Biochemist: The target is a WXG100 family type VII secretion target from Rhodococcus triatomae: MRDNGGCEVGELNVSVDELIDASVSVENIANDIDGGVRAFAAEVDCLLSEWSGLSANQFEGSWVEWQDGASRVVEALRMSSGLLADGARSYASQDTATRENLGGIQGQL

The starting minibinder is: SKKKARILKRLLRLQARFNRFLDRVLDDPDVDEEEIEAEEEEIEAEIDEIAEEEGEDVDDKLFRRFKKFFRKIFRDLKKVPRRVLRRLSQ

Computed backbone of the complex, before any changes:
């Protein structure tokens, strides 16, 4: 029974706090990658300017593809961070509704 | 110079491999931490090979920066909570 429950409701075993922590972590990872990509791109641009005979003609397409690939990863991670935050808010709203349904207990305070 | 151009070309080819791997990490739930670590090791080994074969007369700072960049990225990728993200992508 626990194994079936775990397989069936695995995401329900993830607390709102865990979803929030994951969302923040993914956003920080995305920002770290984005910053690292931009710093690295500046270094490659500097190198290409020193090797001017090569920079625009031979490598422009590959360099653009590298930047596009990294940007897609950052964008996907930021989207995932937002989905985790949305999931946390949905579970928190459900928990609030449950407490309100039991509000007779809480309201007697 | 011609040597610098060859080094840059090899590094850009390596970057294209890296971008294809990044797409897999986010799209393929079967990519695990061991596969991420294996890819990092292969990329760093290629950078070392380039430095030994081509870069004897070129500034070591370039190769160190590329290795530092890839180490940082792969470390960050291993931190991604893939189990939770996979469920959200359903």
């Amino acid at each position: 029974m626990r194994d079936n429950g775990g397989c069936e409701v695995g995401e329900l075993n993830v607390s709102v706090d865990e979803l929030i922590d994951a969302s923040v972590s993914v956003e920080n990872i995305a920002n770290d990658i984005d910053g690292g990509v931009r710093a690295f791109a500046a270094e490659v641009d500097c190198l290409l300017s020193e090797w001017s005979g090569l920079s625009a003609n031979q490598f422009e397409g590959s360099w653009v593809e590298w930047q596009d690939g990294a940007s897609r990863v950052v964008e996907a991670l930021r989207m995932s961070s937002g989905l985790l935050a949305d999931g946390a808010r949905s579970y928190a709203s459900q928990d609030t509704a449950t407490r309100e349904n039991l509000g007779g207990i809480q309201g007697q305070l | 110079s011609k040597k610098k151009a060859r080094i840059l070309k090899r590094l850009l080819r390596l970057q294209a491999r890296f971008n294809r791997f990044l797409d897999r990490v986010l799209d393929d739930p079967d990519v695990d931490e061991e596969e991420i670590e294996a890819e990092e090791e292969e990329i760093e080994a290629e950078i070392d090979e380039i430095a030994e074969e081509e870069g004897e007369d070129v500034d070591d700072k370039l190769f160190r920066r590329f290795k530092k960049f890839f180490r940082k990225i792969f470390r960050d990728l291993k931190k991604v909570p893939r189990r939770v993200l996979r469920r959200l992508s359903q």

Structural biologist: All structures here are modelled, so every effect on binding is a prediction, not a measurement.

Biochemist: In the first trial, how do binder changes Lys72 to Trp and Asp76 to Lys affect binding?

Structural biologist: Predicted binding improves greatly, making this the running best. On helix 3, Asp76 sits near the target's like-charged Asp32, whereas Lys76 forms a salt bridge with it. Trp72 packs against target Asp32, Ile33 and Gly36, where lysine made little contact. Replacing repulsion with attraction probably helps, but the changes come together and the pose shifts.

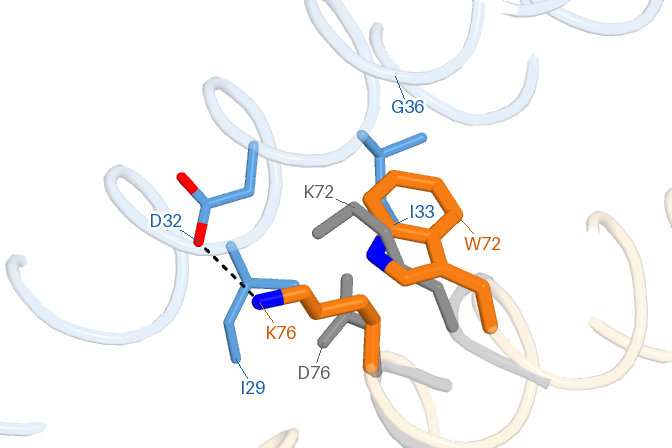
Binder changes Asp76 to Lys and Lys72 to Trp near target Asp32, Ile33 and Gly36, with old side chains gray, new ones orange and target residues blue. These views use one predicted model apiece and draw its polar contacts as dashes; the text follows the consensus of the predictions, so the two can differ.

Biochemist: If the binder carried Lys4 to Pro and Arg65 to Val, would binding strengthen?

Structural biologist: No, it is predicted to stay about the same, so neither is kept. Pro4, on helix 1, retains target Trp51 but loses Leu54. Val65 trades a salt bridge with target Glu43 for packing on Phe40 and Glu43, perhaps an even exchange.

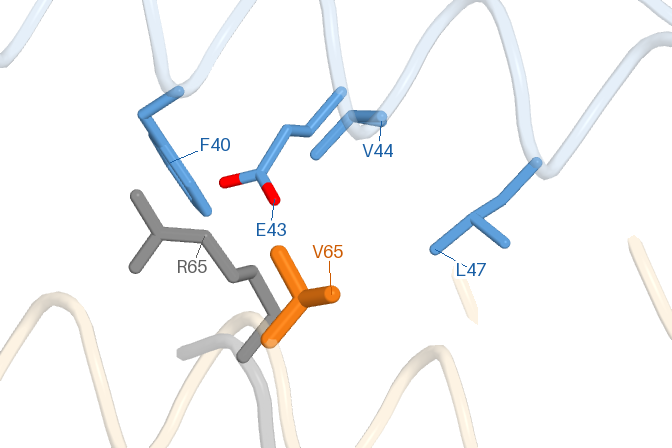
Binder Arg65 to Val near target Phe40, Glu43 and Leu47.

Biochemist: Before I order Lys4 to Asn, Phe18 to His, Lys61 to Ile and Phe69 to Leu, do they hurt?

Structural biologist: Yes, predicted binding suffers badly. Binder positions 4, 18 and 61 lose their hold on target Trp51 and Leu54, Val73, and Leu47, respectively. Leu69 no longer reaches target Val37. The cost probably reflects lost hydrophobic packing.

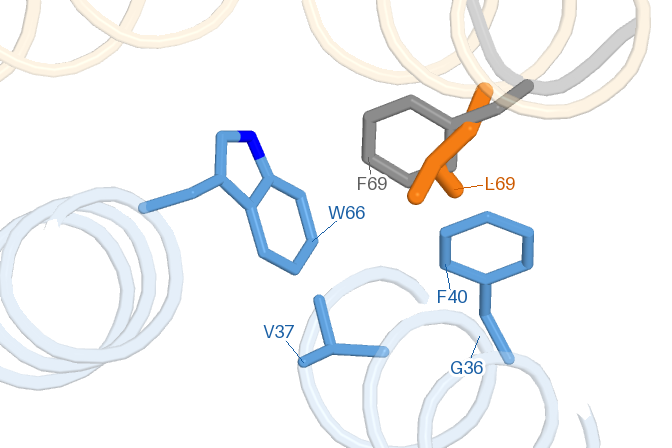
Binder Phe69 to Leu near target Val37, Phe40 and Trp66.

Biochemist: Are Lys4 to Arg, Lys9 to Arg, Arg65 to Leu and Val84 to Leu favourable?

Structural biologist: Yes, the prediction is favourable, and all four enter the running best. Leu65 gives up the salt bridge to cover target Phe40, Glu43 and Val44. On helix 4, binder Leu84 swaps target Ala22 for the target's own Leu84. Arg4 keeps target Trp51, while Arg9 only grazes the surface. Better nonpolar coverage is a plausible explanation.

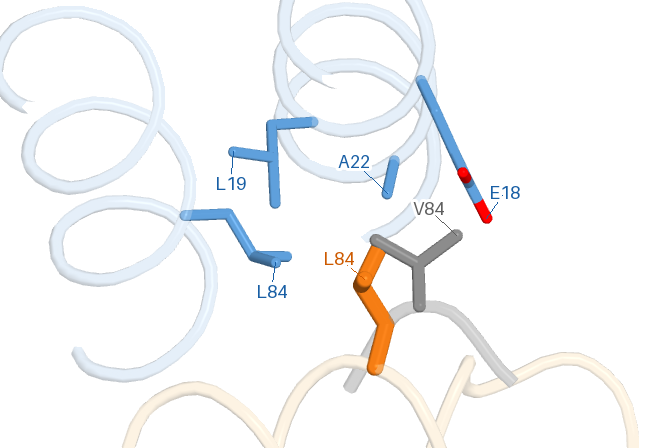
Binder Val84 to Leu near target Leu19, Ala22 and Leu84.

Biochemist: In the model, do Asp59 to Pro and Lys76 to Leu tighten or loosen the complex?

Structural biologist: They loosen the modelled complex. Pro59, in a loop, gains packing on target Trp51, but Leu76 loses the salt bridge to target Asp32 and hardly meets the surface. That suggests position 76 needs its positive charge.

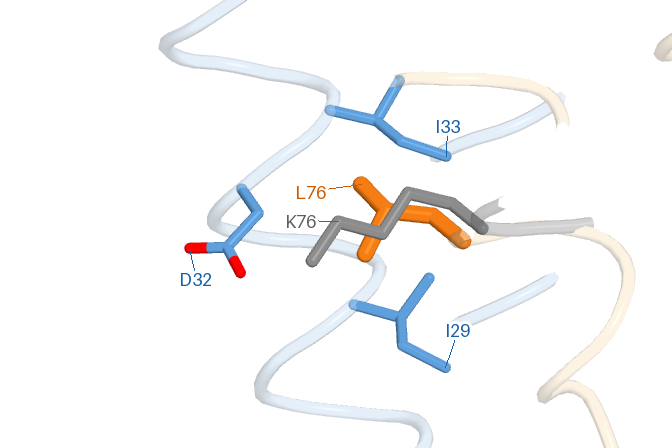
Binder Lys76 to Leu near target Ile29, Asp32 and Ile33.

Biochemist: Any binding benefit from Phe69 to Tyr and Trp72 to Thr?

Structural biologist: Yes, a predicted benefit, and both join the running best. Tyr69 keeps phenylalanine's contacts with target Val37, Phe40 and Trp66. Thr72 makes no lasting contact, so tryptophan's packing appears dispensable. Meanwhile, binder Gln15 gains a hydrogen bond to target Trp66 and packs on Ala70, which may contribute.

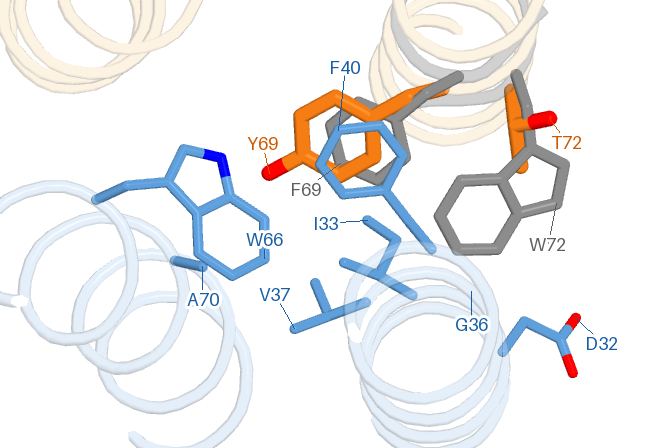
Binder Phe69 to Tyr and Trp72 to Thr near target Asp32, Ile33, Val37, Phe40 and Trp66.

Biochemist: Characterise the outcome of Ser1 to Tyr, Leu8 to Phe, Leu85 to Phe and Gln90 to Met.

Structural biologist: Predicted binding is impaired. Tyr1 packs on target Leu54, Phe8 adds target Val44, and Phe85 adds target Val26, while Met90 stays clear. These added contacts don't explain the loss.

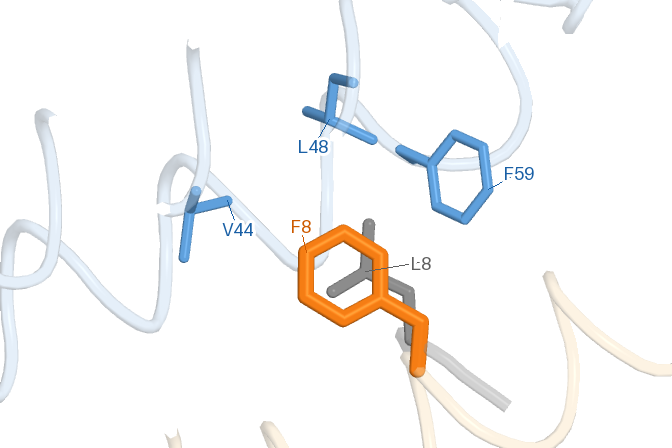
Binder Leu8 to Phe near target Val44, Leu48 and Phe59.

Biochemist: Would Arg4 to Met, Arg9 to His, Leu12 to Phe and Phe66 to His strengthen binding?

Structural biologist: No, predicted binding is about level, and none is kept. Met4 adds target Leu54, His9 hydrogen-bonds to target Ser62, and Phe12 adds Val44 to leucine's target partners, Ser62, Trp63 and Trp66. His66 still rests on target Phe40. Gains and costs could be cancelling.

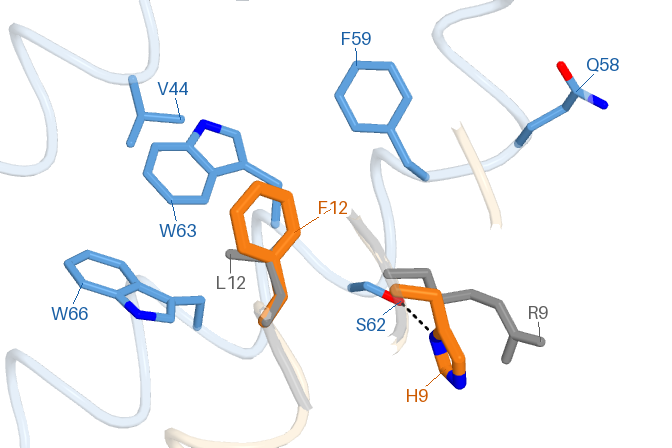
Binder Leu12 to Phe and Arg9 to His near target Val44, Ser62, Trp63 and Trp66.

Biochemist: Before ordering, do Gln15 to Glu, Leu26 to Phe, Leu65 to Phe and Arg87 to His hurt?

Structural biologist: Yes, severely, in the prediction. Phe26 reaches target Leu77, Phe65 spreads to target Val44, Leu47 and Trp63, and His87 meets target Leu12. But Glu15 loses the hydrogen bond to target Trp66 and the packing on Gly69 and Ala70. Binder Asn19 also loses its hydrogen bond to target Gly69's backbone. Disturbing this snug patch may outweigh the extra packing.

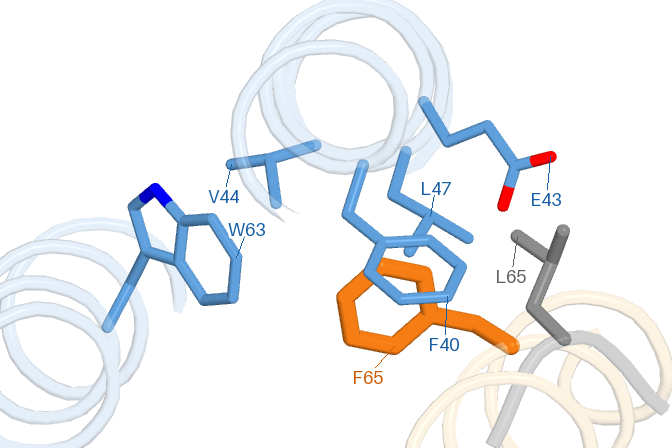
Binder Leu65 to Phe near target Phe40, Val44, Leu47 and Trp63.

Biochemist: Are Asn19 to Phe and Thr72 to Trp favourable?

Structural biologist: No, they are predicted to be unfavourable. Trp72 regains its earlier contacts. Phe19 covers target Trp66, Gly69, Ala70 and Val73 but cannot hydrogen-bond to the backbone as asparagine does. Binder Gln15 loses its grip on that patch, perhaps crowded out by the ring.

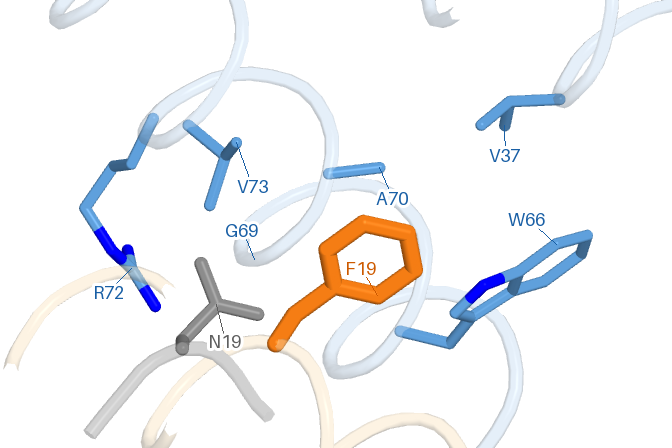
Binder Asn19 to Phe near target Trp66, Gly69, Ala70 and Val73.

Biochemist: Do Arg4 to Asn, Asn19 to Asp, Tyr69 to Ile and Leu84 to Ala tighten or loosen the complex?

Structural biologist: The modelled complex loosens. Asp19 exchanges the backbone hydrogen bond for a salt bridge with target Arg72. Ile69 gains target Gly36 but loses Trp66, and the small Ala84 only brushes the target. Asn4 retains target Trp51. Thinner packing may be responsible.

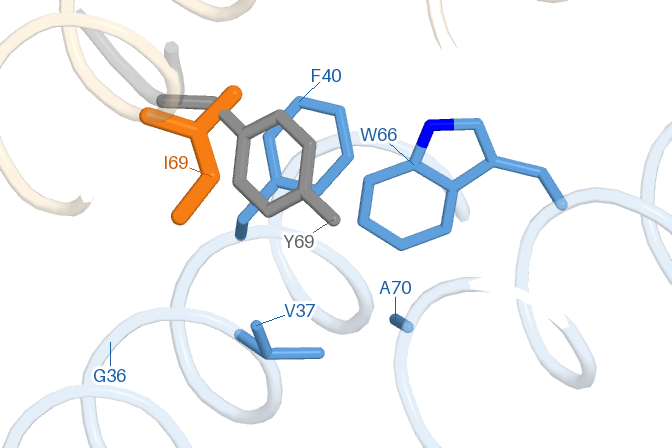
Binder Tyr69 to Ile near target Gly36, Val37, Phe40 and Trp66.

Biochemist: Any benefit from Leu12 to Tyr and Tyr69 to Phe?

Structural biologist: None, they are a large predicted liability. Tyr12 leaves target Ser62, Trp63 and Trp66 for Glu65, the pose shifts, and binder Gln15 loses its hydrogen bond. Phe69 keeps the same partners, so I suspect Tyr12, whose hydroxyl may fit poorly in that largely aromatic site.

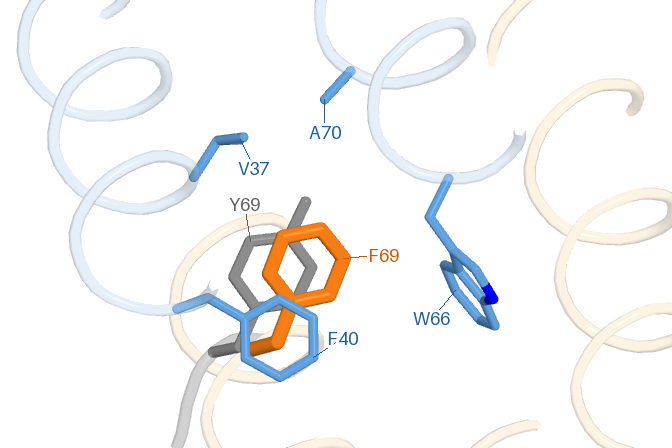
Binder Tyr69 to Phe near target Val37, Phe40 and Trp66.

Biochemist: What is the outcome of Leu12 to Phe, Leu62 to Val, Lys76 to Arg and Leu88 to Met?

Structural biologist: Predicted binding is essentially unchanged, so the running best stands. Phe12 adds target Val44 and Phe59, Val62 retains target Leu47 and Trp51, and Met88 adds target Leu19. Arg76 preserves the salt bridge. Each keeps the original's chemical character, which probably explains the tolerance.

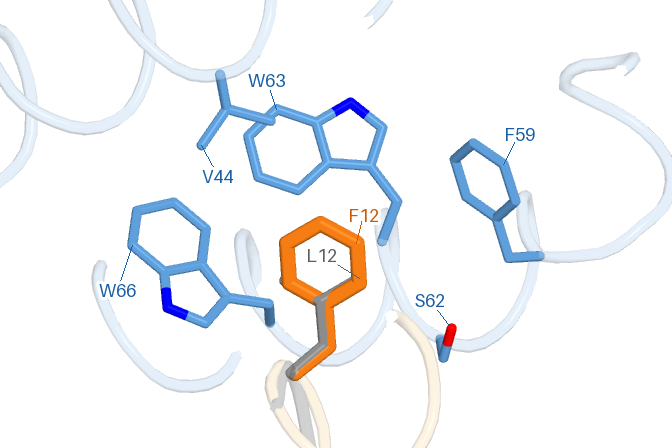
Binder Leu12 to Phe near target Val44, Phe59, Ser62, Trp63 and Trp66.

Biochemist: With just Arg4 to Asn and Tyr69 to Ile, would binding strengthen?

Structural biologist: No, it is predicted to weaken sharply. Both retain their target partners, and Ile69 adds Gly36, so their own contacts explain little. However, binder Gln15 loses target Ala70, and binder Asn19 loses its hydrogen bond. Branched isoleucine may seat the helices differently, though Asn4 accompanies every Ile69 or Leu69 design and could share the blame.

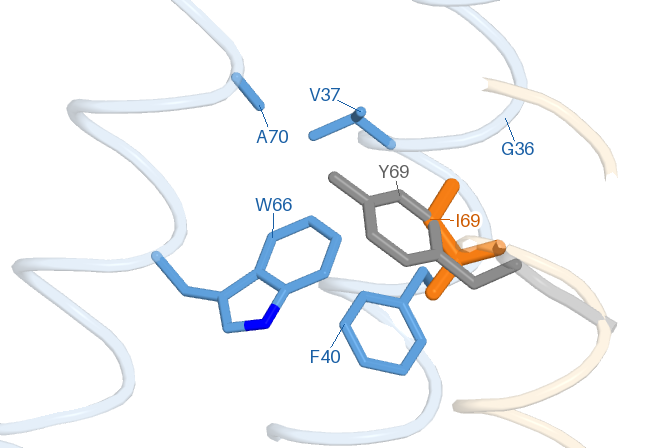
Binder Tyr69 to Ile near target Gly36, Val37, Phe40 and Trp66.

Biochemist: Before I order Asn19 to Gln and Lys61 to Val, do they hurt?

Structural biologist: Yes, predicted binding suffers. Position 61 goes from marginal contact to none. The longer Gln19 lies against target Arg72 instead of bonding to Gly69, and binder Gln15 loses its hydrogen bond too. An amide alone seems insufficient without the right reach.

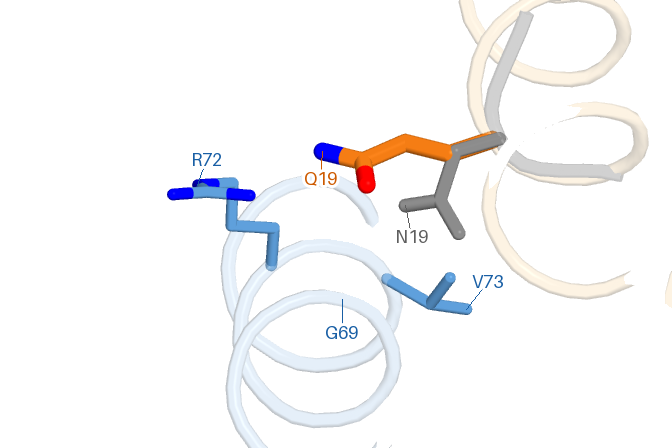
Binder Asn19 to Gln near target Gly69, Arg72 and Val73.

Biochemist: Are Arg4 to Lys and Asn19 to Pro favourable?

Structural biologist: No, the prediction is unfavourable. Lys4 still packs on target Trp51. Pro19 touches target Gly69, Arg72 and Val73, but cannot donate a hydrogen bond and may strain helix 1. Binder Gln15's hydrogen bond disappears again.

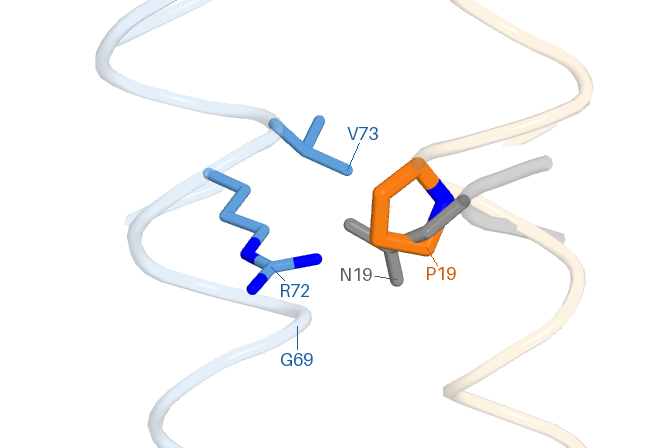
Binder Asn19 to Pro near target Gly69, Arg72 and Val73.

Biochemist: Do Ala5 to Glu and Tyr69 to Met tighten or loosen the complex?

Structural biologist: Neither, the predicted strength is about the same. Glu5 adds target Leu54. Met69 trades target Val37 for Trp63 and makes a backbone hydrogen bond to target Trp66. The pose shifts and binder Gln15 loses its hydrogen bond, so new contacts can apparently offset that loss.

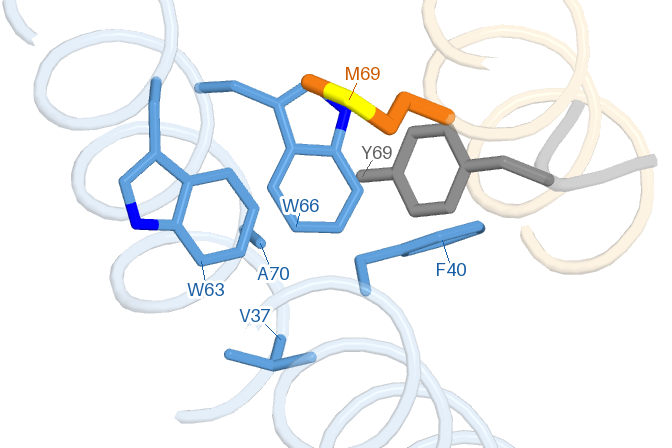
Binder Tyr69 to Met near target Val37, Phe40, Trp63 and Trp66.

Biochemist: Which design is best overall?

Structural biologist: The one from the sixth trial, with a confidently modelled interface and far better predicted binding than the start. It carries Arg4, Arg9, Leu65, Tyr69, Thr72, Lys76 and Leu84: SKKRARILRRLLRLQARFNRFLDRVLDDPDVDEEEIEAEEEEIEAEIDEIAEEEGEDVDDKLFRLFKKYFRTIFRKLKKVPRRLLRRLSQ

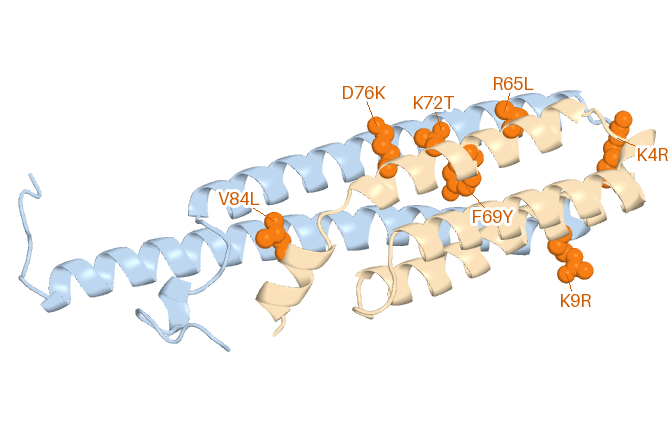
The final complex, with the target pale blue, the binder pale orange and side chains that differ from the start as orange spheres.

Biochemist: What does this target want from a binder?

Structural biologist: The predictions favour a long hydrophobic face with a few precise polar contacts. Binder leucines 8, 12, 62 and 65 cover the target's Phe40, Leu47, Trp51, Phe59 and Trp63, while leucines 84, 85 and 88 cover its Val14, Leu83, Leu84 and Tyr91. Binder Phe18 and Leu22 pack on target Val73. At binder position 69, tyrosine suits target Val37, Phe40 and Trp66, and methionine appears tolerable.

For polar contacts, they favour lysine or arginine at binder position 76, facing target Asp32, and binder Gln15 and Asn19, hydrogen-bonding to target Trp66 and Gly69. Every design replacing Asn19 fares worse.

Although the changes come in groups, the predictions argue against an acidic or nonpolar residue at binder position 76, Tyr12, Glu15, and Asn4 paired with Ile69 or Leu69. Adding bulk merely to touch more of the target brings no reliable predicted gain.